A patch of exposed hydrophobic side chains bordered by acids poses an awkward chemical problem. A binder has to cover the greasy part without stranding the nearby carboxylates away from water or a polar partner. Here that patch lies on a largely helical carrier domain-containing protein from Flavobacteriaceae, and the design is a 78-residue minibinder.

Target sequence: MFSFFENKKEKESSSSNEKSSLDIVKELVLRINEDIDTDKIKPEELLENLGLDSIKFMDILLSLEDILGMELEYFIEEIELSEIVRVEDLVNTIDKLKS

Starting binder: NKIRKILETLEEAIDAFISGDKEKAFEKFEEFFDLMEENEESLDKIAEEFAKRSGMSKSRAEKLIKIFVGAYLEAKNQ

A model of the two together, with the target as the first chain:
């Protein structure tokens, strides 16, 4: 199933927080690369094309601690980092961790 | 310069870890720690230098390094 449909339809447990996982990824990417055009941050885009090297990618994961309310060393074991190559992969990972 | 070599080795280890090349990641983390011992460098100093090189805060650099140190030590004991 294409993740962009899932992004638009995933609203299950956000009663107190309406920010989507895609919006979260956009904010994190812009914090790391503030010069990037937000229109380039779309589900099918490769993270490497957004200027995210391995260190910046890990910095994004660190930033997720406050958003998810859990420490990186705990949730990093539950994700397959090598499968996170596109924006949609990161979005799906966040959705999975929120559930 | 010894600090630069240590930081480059750490970066290679992280790259390998993220790409799923667990054997290379373990090899590079092992080299990182060997270099630390050889040059008598502390993790605090390396975290400070890593922060400068990467542009993240020292506290974020320390957290990241501690996560990988913990993962390496866990893998080594298996």
């Amino acid at each position: 199933m294409f993740s962009f449909f899932e992004n638009k339809k995933e609203k299950e447990s956000s009663s107190s927080n309406e920010k989507s996982s895609l919006d979260i990824v956009k904010e994190l990417v812009l914090r790391i690369n503030e010069d990037i055009d937000t229109d380039k941050i779309k589900p099918e885009e490769l993270l490497e094309n957004l200027g995210l090297d391995s260190i910046k990618f890990m910095d994004i994961l660190l930033s997720l601690e406050d958003i998810l309310g859990m420490e990186l060393e705990y949730f990093i074991e539950e994700i397959e980092l090598s499968e996170i190559v596109r924006v949609e992969d990161l979005v799906n990972t966040i959705d999975k961790l929120k559930s | 310069n010894k600090i630069r070599k240590i930081l480059e080795t750490l970066e290679e280890a992280i790259d390998a870890f993220i790409s799923g090349d667990k054997e290379k990641a373990f090899e590079k983390f092992e080299e990182f720690f060997d270099l630390m011992e050889e040059n008598e460098e502390s993790l605090d100093k390396i975290a400070e230098e890593f922060a400068k090189r990467s542009g993240m805060s020292k506290s974020r650099a320390e957290k990241l390094i501690k996560i990988f140190v913990g993962a390496y030590l866990e893998a080594k004991n298996q």

Every structure and effect described here comes from computer prediction, and none has been confirmed by experiment.

At the start, the binder's first helix lays Ile14, Phe17 and Ile18 against a target surface that includes Ile55, Phe57, Met58, Ile76 and Leu81. Its fourth helix runs past the target's Asp59, Leu62, Glu65 and Leu72. Each candidate is built on the baseline, meaning the best design so far, and compared with it. Changes always refer to binder residues.

My guess from the prediction is that S19D leaves binding about unchanged. Ser19, in the first helix, only grazes the target's Ser82, and aspartate does the same. The new charge seems to have little to interact with, and the starting design remains the baseline.

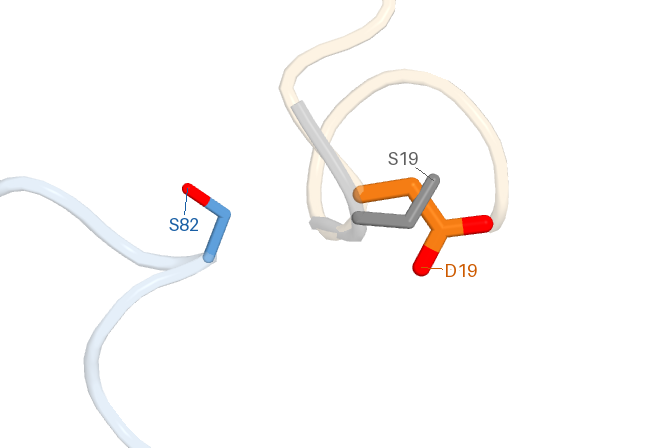
S19D beside the target's Ser82, with the old side chain in gray, the new one in orange and target residues in blue. Each close-up shows one of several predicted models, with close polar atoms joined by dashes; the text goes by what most predictions agree on, which may be fewer bonds.

With D15Y, F50V and L64S, the binder is predicted to grip the target far worse. In the baseline, Asp15 hydrogen-bonds to the target's Ser54, Phe50 in the third helix rests on Ile55, and Leu64 in the fourth covers Met58 and Leu62. The candidate has no reliable docked position. Putting a small polar serine over that greasy pair is a plausible cost, but the blame cannot be divided among the changes.

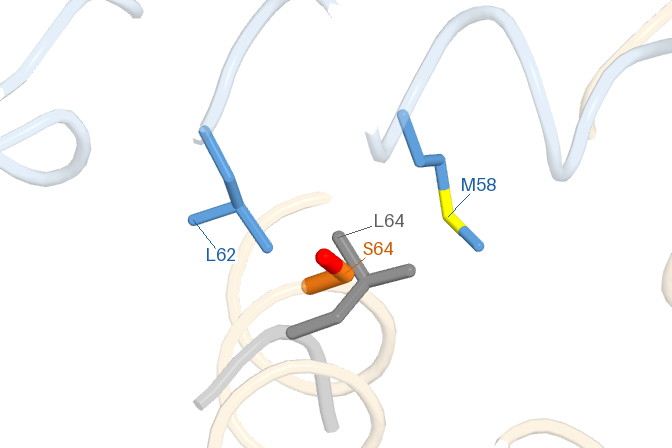
L64S with the target's Met58 and Leu62.

Next comes F68R, probably looser than the baseline. Phe68, in the fourth helix, lies against the target's Met58, while arginine gives that up and only brushes Ile76. The binder's Arg60 adds some packing on the target's Ser63, which apparently cannot make up for replacing a nonpolar ring with a charge.

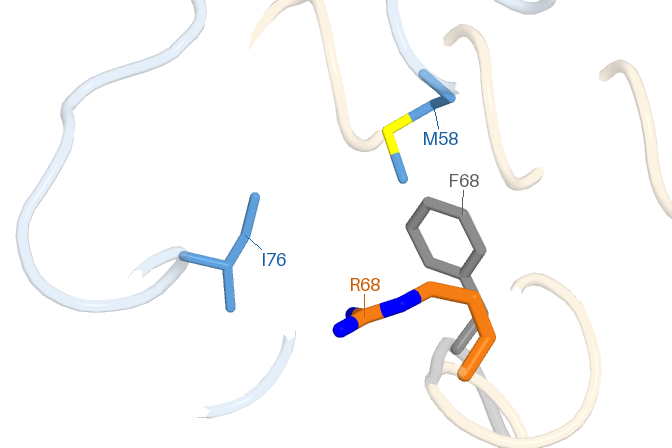
F68R with the target's Met58 and Ile76.

Following I18L, M56P and R60L, the binder is expected to bind much more weakly. Ile18 normally nestles among the target's Ser54, Phe57, Met58 and Leu81. Met56, in the loop before the fourth helix, leans on Asp59, and Arg60 forms a salt bridge with that same acid. The model cannot place this candidate with confidence. Leucine cannot pair with an acid and proline restricts a loop, but neither effect is isolated here.

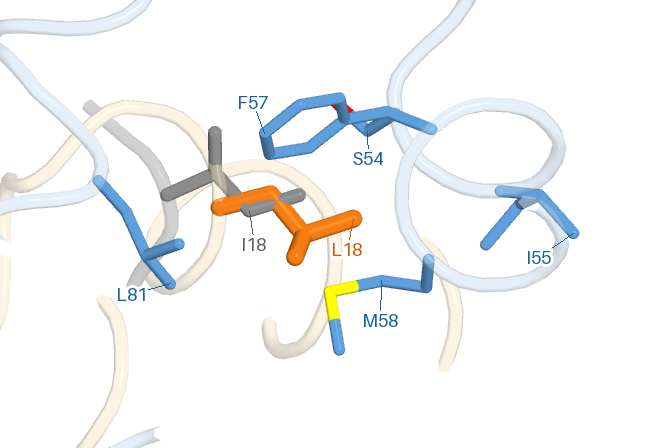
I18L, with the variant laid onto the earlier design's pose, among the target's Ser54, Ile55, Phe57, Met58 and Leu81.

S54L weakens predicted binding. The binder's own Ser54, in the third helix, hardly reaches the target's Ile55, and leucine does settle against it. However, the binder's Phe50 loses Ile55 and its Phe17 loses Ile76. The extra bulk may win its contact by displacing more useful ones.

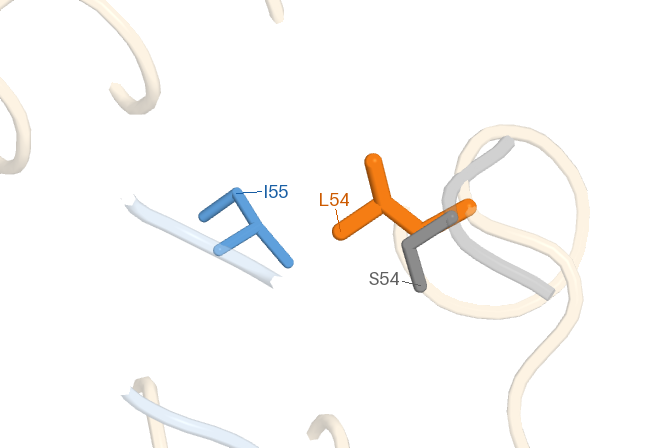
The binder's S54L change next to the target's Ile55.

What happens to modelled binding with I18L alone is that it goes down. Leucine keeps isoleucine's neighbours on the target, Ser54, Phe57, Met58 and Leu81, along with the backbone hydrogen bond to Ser82. Farther away, the binder's Ile67 loses touch with Glu73. The local contacts do not explain the drop, though moving the side chain's branch point outward may alter the fit.

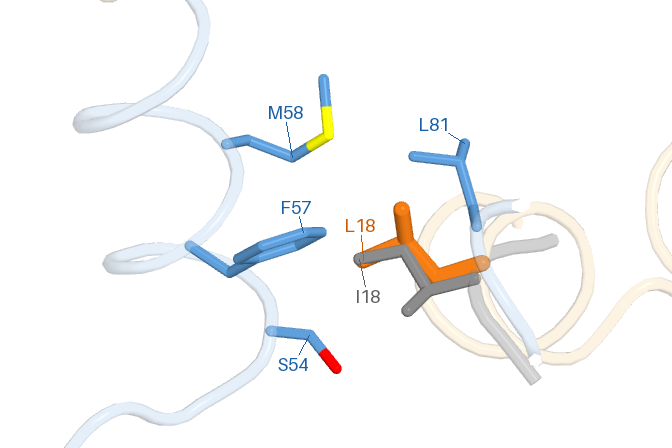
I18L among the target's Ser54, Phe57, Met58 and Leu81.

My reading of the model is that M56H weakens binding severely. Histidine still lies against the target's Asp59, as methionine does, and even adds a hydrogen bond to it. The contacts offer no explanation for so large a loss, a reminder that an extra hydrogen bond guarantees nothing.

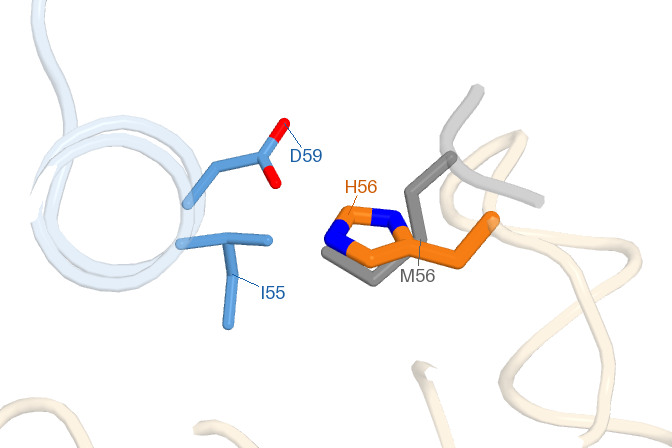
M56H with the target's Ile55 and Asp59.

With M56W, the predicted grip is about the same. Tryptophan also hydrogen-bonds to the target's Asp59, and its broad ring spreads onto Ile55 and Leu62. Since histidine makes a bond to the same acid and fares badly, the larger nonpolar surface may be what lets tryptophan match methionine. The baseline keeps Met56.

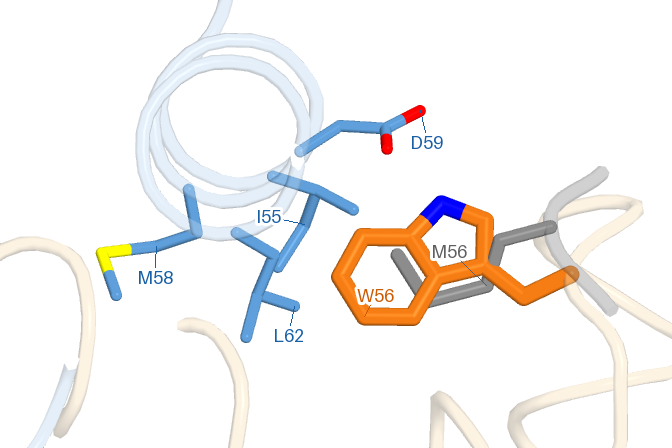
M56W with the target's Ile55, Met58, Asp59 and Leu62.

The combination of R60S, K63E and F68P is probably far looser than the baseline. Arg60 has a salt bridge to the target's Asp59, a hydrogen bond to Ser63 and packing on Leu62, whereas serine scarcely reaches Asp59 or Leu62. Lys63 pairs with the target's Glu65, so glutamate turns attraction into repulsion. Proline drops Phe68's contact with Met58 and is a poor fit for a helix. The backbone bond from the binder's Ile18 to Ser82 disappears too, and any of these losses could contribute.

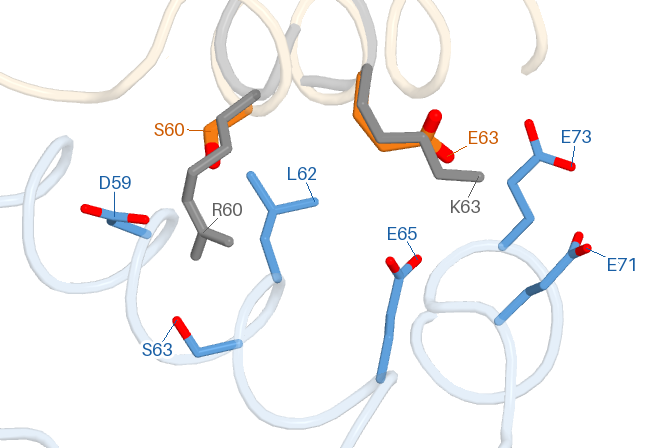
K63E and R60S facing the target's Asp59, Leu62, Ser63, Glu65, Glu71 and Glu73.

Following M56A, the binder is computed to bind more weakly. Alanine is too short to keep methionine's contact with the target's Asp59 and finds no lasting alternative. Taken with histidine and tryptophan, this suggests that the loop position needs both reach and a mostly nonpolar side chain.

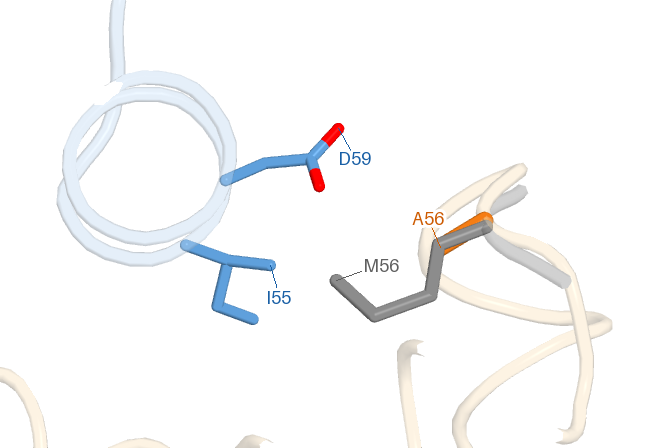
M56A with the target's Ile55 and Asp59.

Together, I18A, L64V and I67M sharply weaken predicted binding. Ala18 keeps the target's Ser54 but lets go of Phe57, Met58 and Leu81, while Val64 holds Leu62 and loses Met58. Met67 adds Ile76 to the Leu72 and Glu73 contacts that isoleucine makes. The binder's Ile14 and Met56 also slip off Ile55 and Asp59, respectively. Thinner coverage of the hydrophobic patch is a likely cause, though no single change can be blamed.

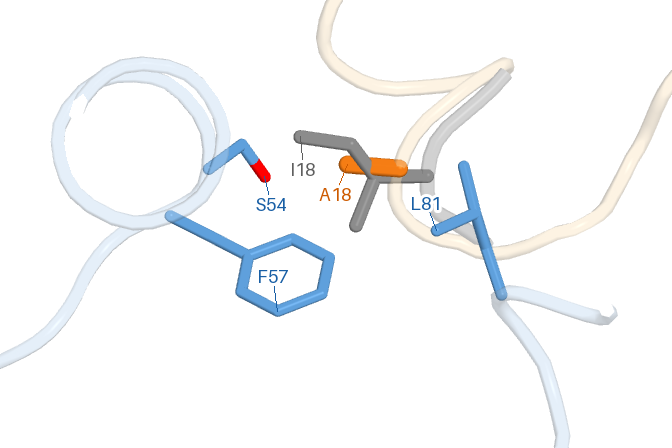
I18A, with the old binder laid onto the new pose, near the target's Ser54, Phe57 and Leu81.

When I14M, R60E and F68W arrive together, expected binding goes down steeply. They replace the residues that meet the target's Ile55, Asp59 and Met58, respectively, and no trustworthy arrangement of the complex emerges. Glutamate would put a negative charge where arginine pairs with Asp59. That makes it a natural suspect, although the reshaped hydrophobic residues could matter as well.

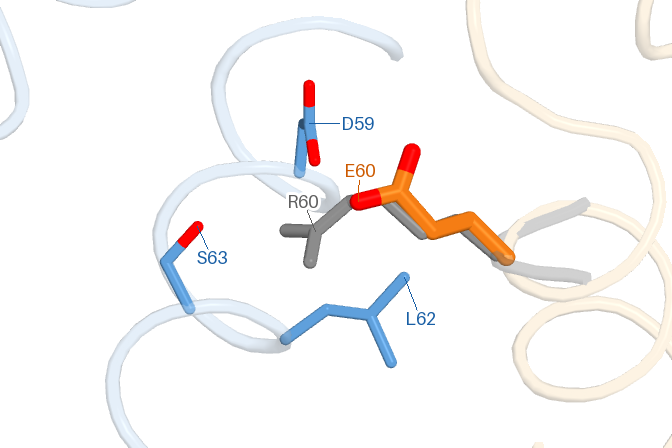
R60E with the target's Asp59, Leu62 and Ser63.

My guess, going by the model, is that D15Q, F50V and K63R leave binding roughly where it is. Gln15 rests against the target's Ser54 in place of aspartate's hydrogen bond, and Val50 still reaches Ile55. Arg63 keeps lysine's contacts with Leu62 and Glu65 and adds a salt bridge to Glu73, while the binder's Ile14 shifts from Ile55 to Ser54. Gains and losses may cancel. F50V is tolerated in this company, so it is unlikely to explain the earlier collapse with D15Y and L64S by itself.

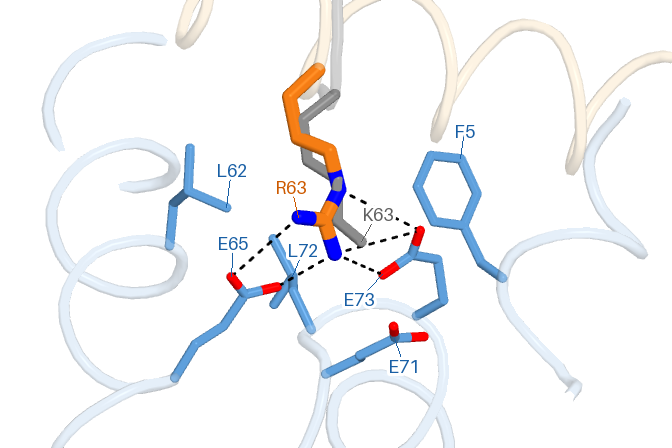
K63R with the target's Leu62, Glu65, Glu71, Leu72 and Glu73.

With R60H, the binder is predicted to grip the target better. Histidine gives up arginine's salt bridge to the target's Asp59 but still hydrogen-bonds to that residue, and its ring sits against Leu62 and Ser63. A salt bridge is evidently not essential here. A compact polar ring may satisfy the acid while fitting its neighbours more comfortably. This candidate becomes the baseline.

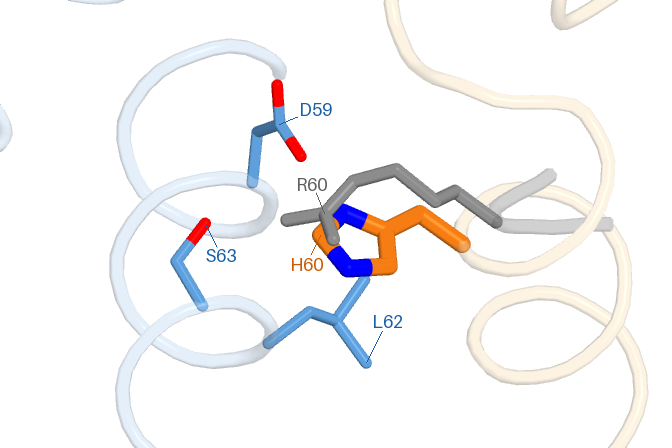
R60H with the target's Asp59, Leu62 and Ser63.

On that background comes I18V, probably tighter than the baseline. Valine retains the target's Ser54, Phe57 and Met58 and the backbone bond to Ser82. It loses Leu81, and the binder's Phe68 comes off Met58, so the contacts alone do not account for the gain. Valine and isoleucine both branch close to the backbone, unlike leucine, and the site may prefer that shape in its smaller form. Val18 joins His60 in the baseline.

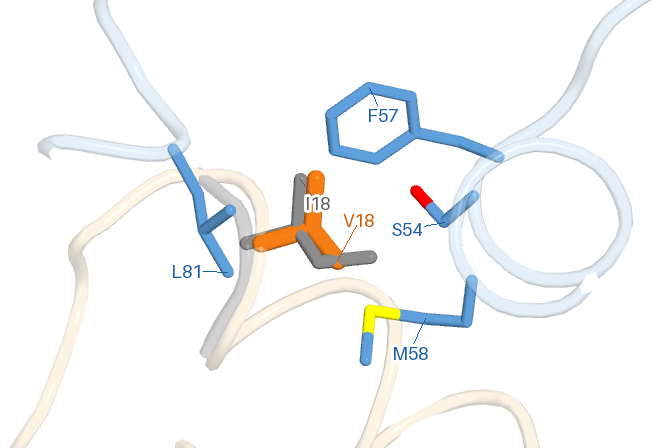
I18V among the target's Ser54, Phe57, Met58 and Leu81.

Following K22Y, S59R and I67V, the binder is expected to bind more strongly. Neither Lys22 in the second helix nor Ser59 in the fourth has a stable partner on the target. Now Tyr22 hydrogen-bonds to its Glu80 and Arg59 forms a salt bridge with its Asp66, while Val67 keeps isoleucine's contacts with Leu72 and Glu73. The binder's Lys63 also picks up Glu71, and Phe68 returns to Met58. Engaging more of the acidic rim plausibly helps, but the credit belongs to the set, and all three changes carry forward.

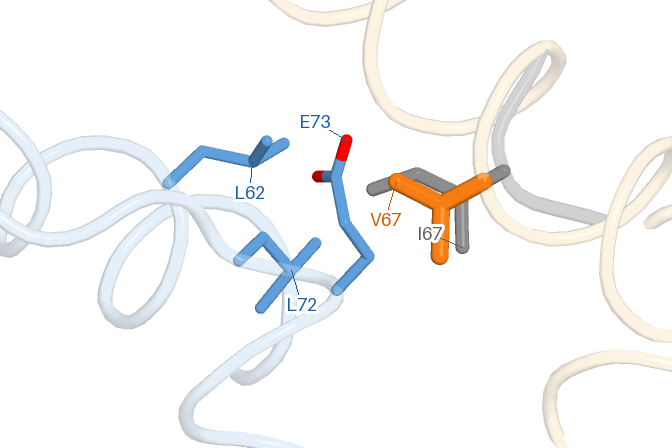
I67V with the target's Leu62, Leu72 and Glu73.

K63R has no clear effect on predicted binding. In this baseline, Lys63 lies along the target's Leu62 and Glu65 and forms salt bridges with Glu65, Glu71 and Glu73. Arginine keeps the bridges to Glu65 and Glu73 but loses Glu71 and the packing. Either positive side chain seems to suit this acidic cluster, and lysine stays.

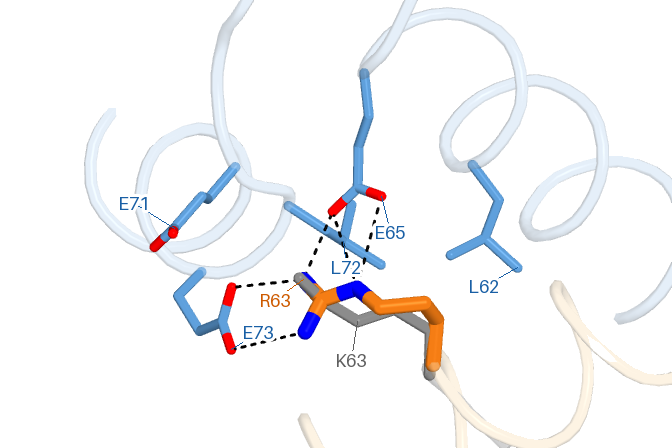
K63R facing the target's Leu62, Glu65, Glu71, Leu72 and Glu73.

The best design overall carries I18V, K22Y, S59R, R60H and I67V. It is predicted to bind far better than the starting design, with a confidently modelled interface.

Final binder: NKIRKILETLEEAIDAFVSGDYEKAFEKFEEFFDLMEENEESLDKIAEEFAKRSGMSKRHAEKLIKVFVGAYLEAKNQ

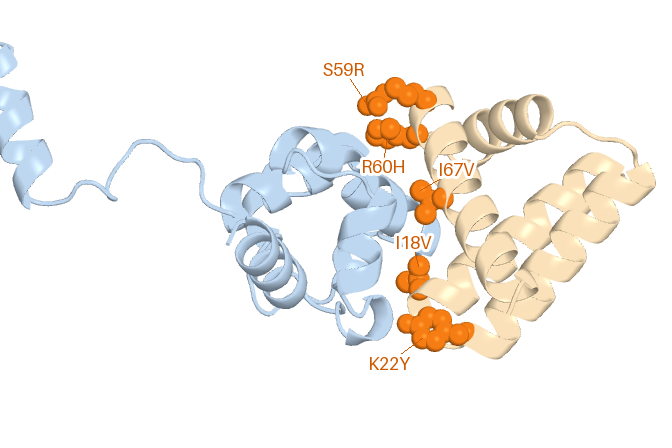
The final complex, with the target in pale blue, the binder in pale orange and the side chains that differ from the start as orange spheres.

For this target, the predictions favor a closely fitted nonpolar centre. Binder position 18 does best with compact, branched valine against the target's Phe57 and Met58. Leu64 and Phe68 also cover Met58, Ile14 and Phe50 meet Ile55, Phe17 lies on Ile76 and Leu81, and Val67 rests on Leu72. Position 56 wants a large, mostly nonpolar residue, either methionine or tryptophan. Around the rim, the predictions favor partners for the target's acids: histidine at 60 for Asp59, lysine or arginine at 63 for the Glu65 cluster and, on evidence from a combined candidate, arginine at 59 for Asp66 and tyrosine at 22 for Glu80.

The same predictions argue against leucine at binder positions 18 and 54, histidine or alanine at 56, and arginine at 68. Less directly, since the changes come in groups, they discourage acids at 60 or 63, prolines at 56 or 68, and stripping away the cover over the target's Met58.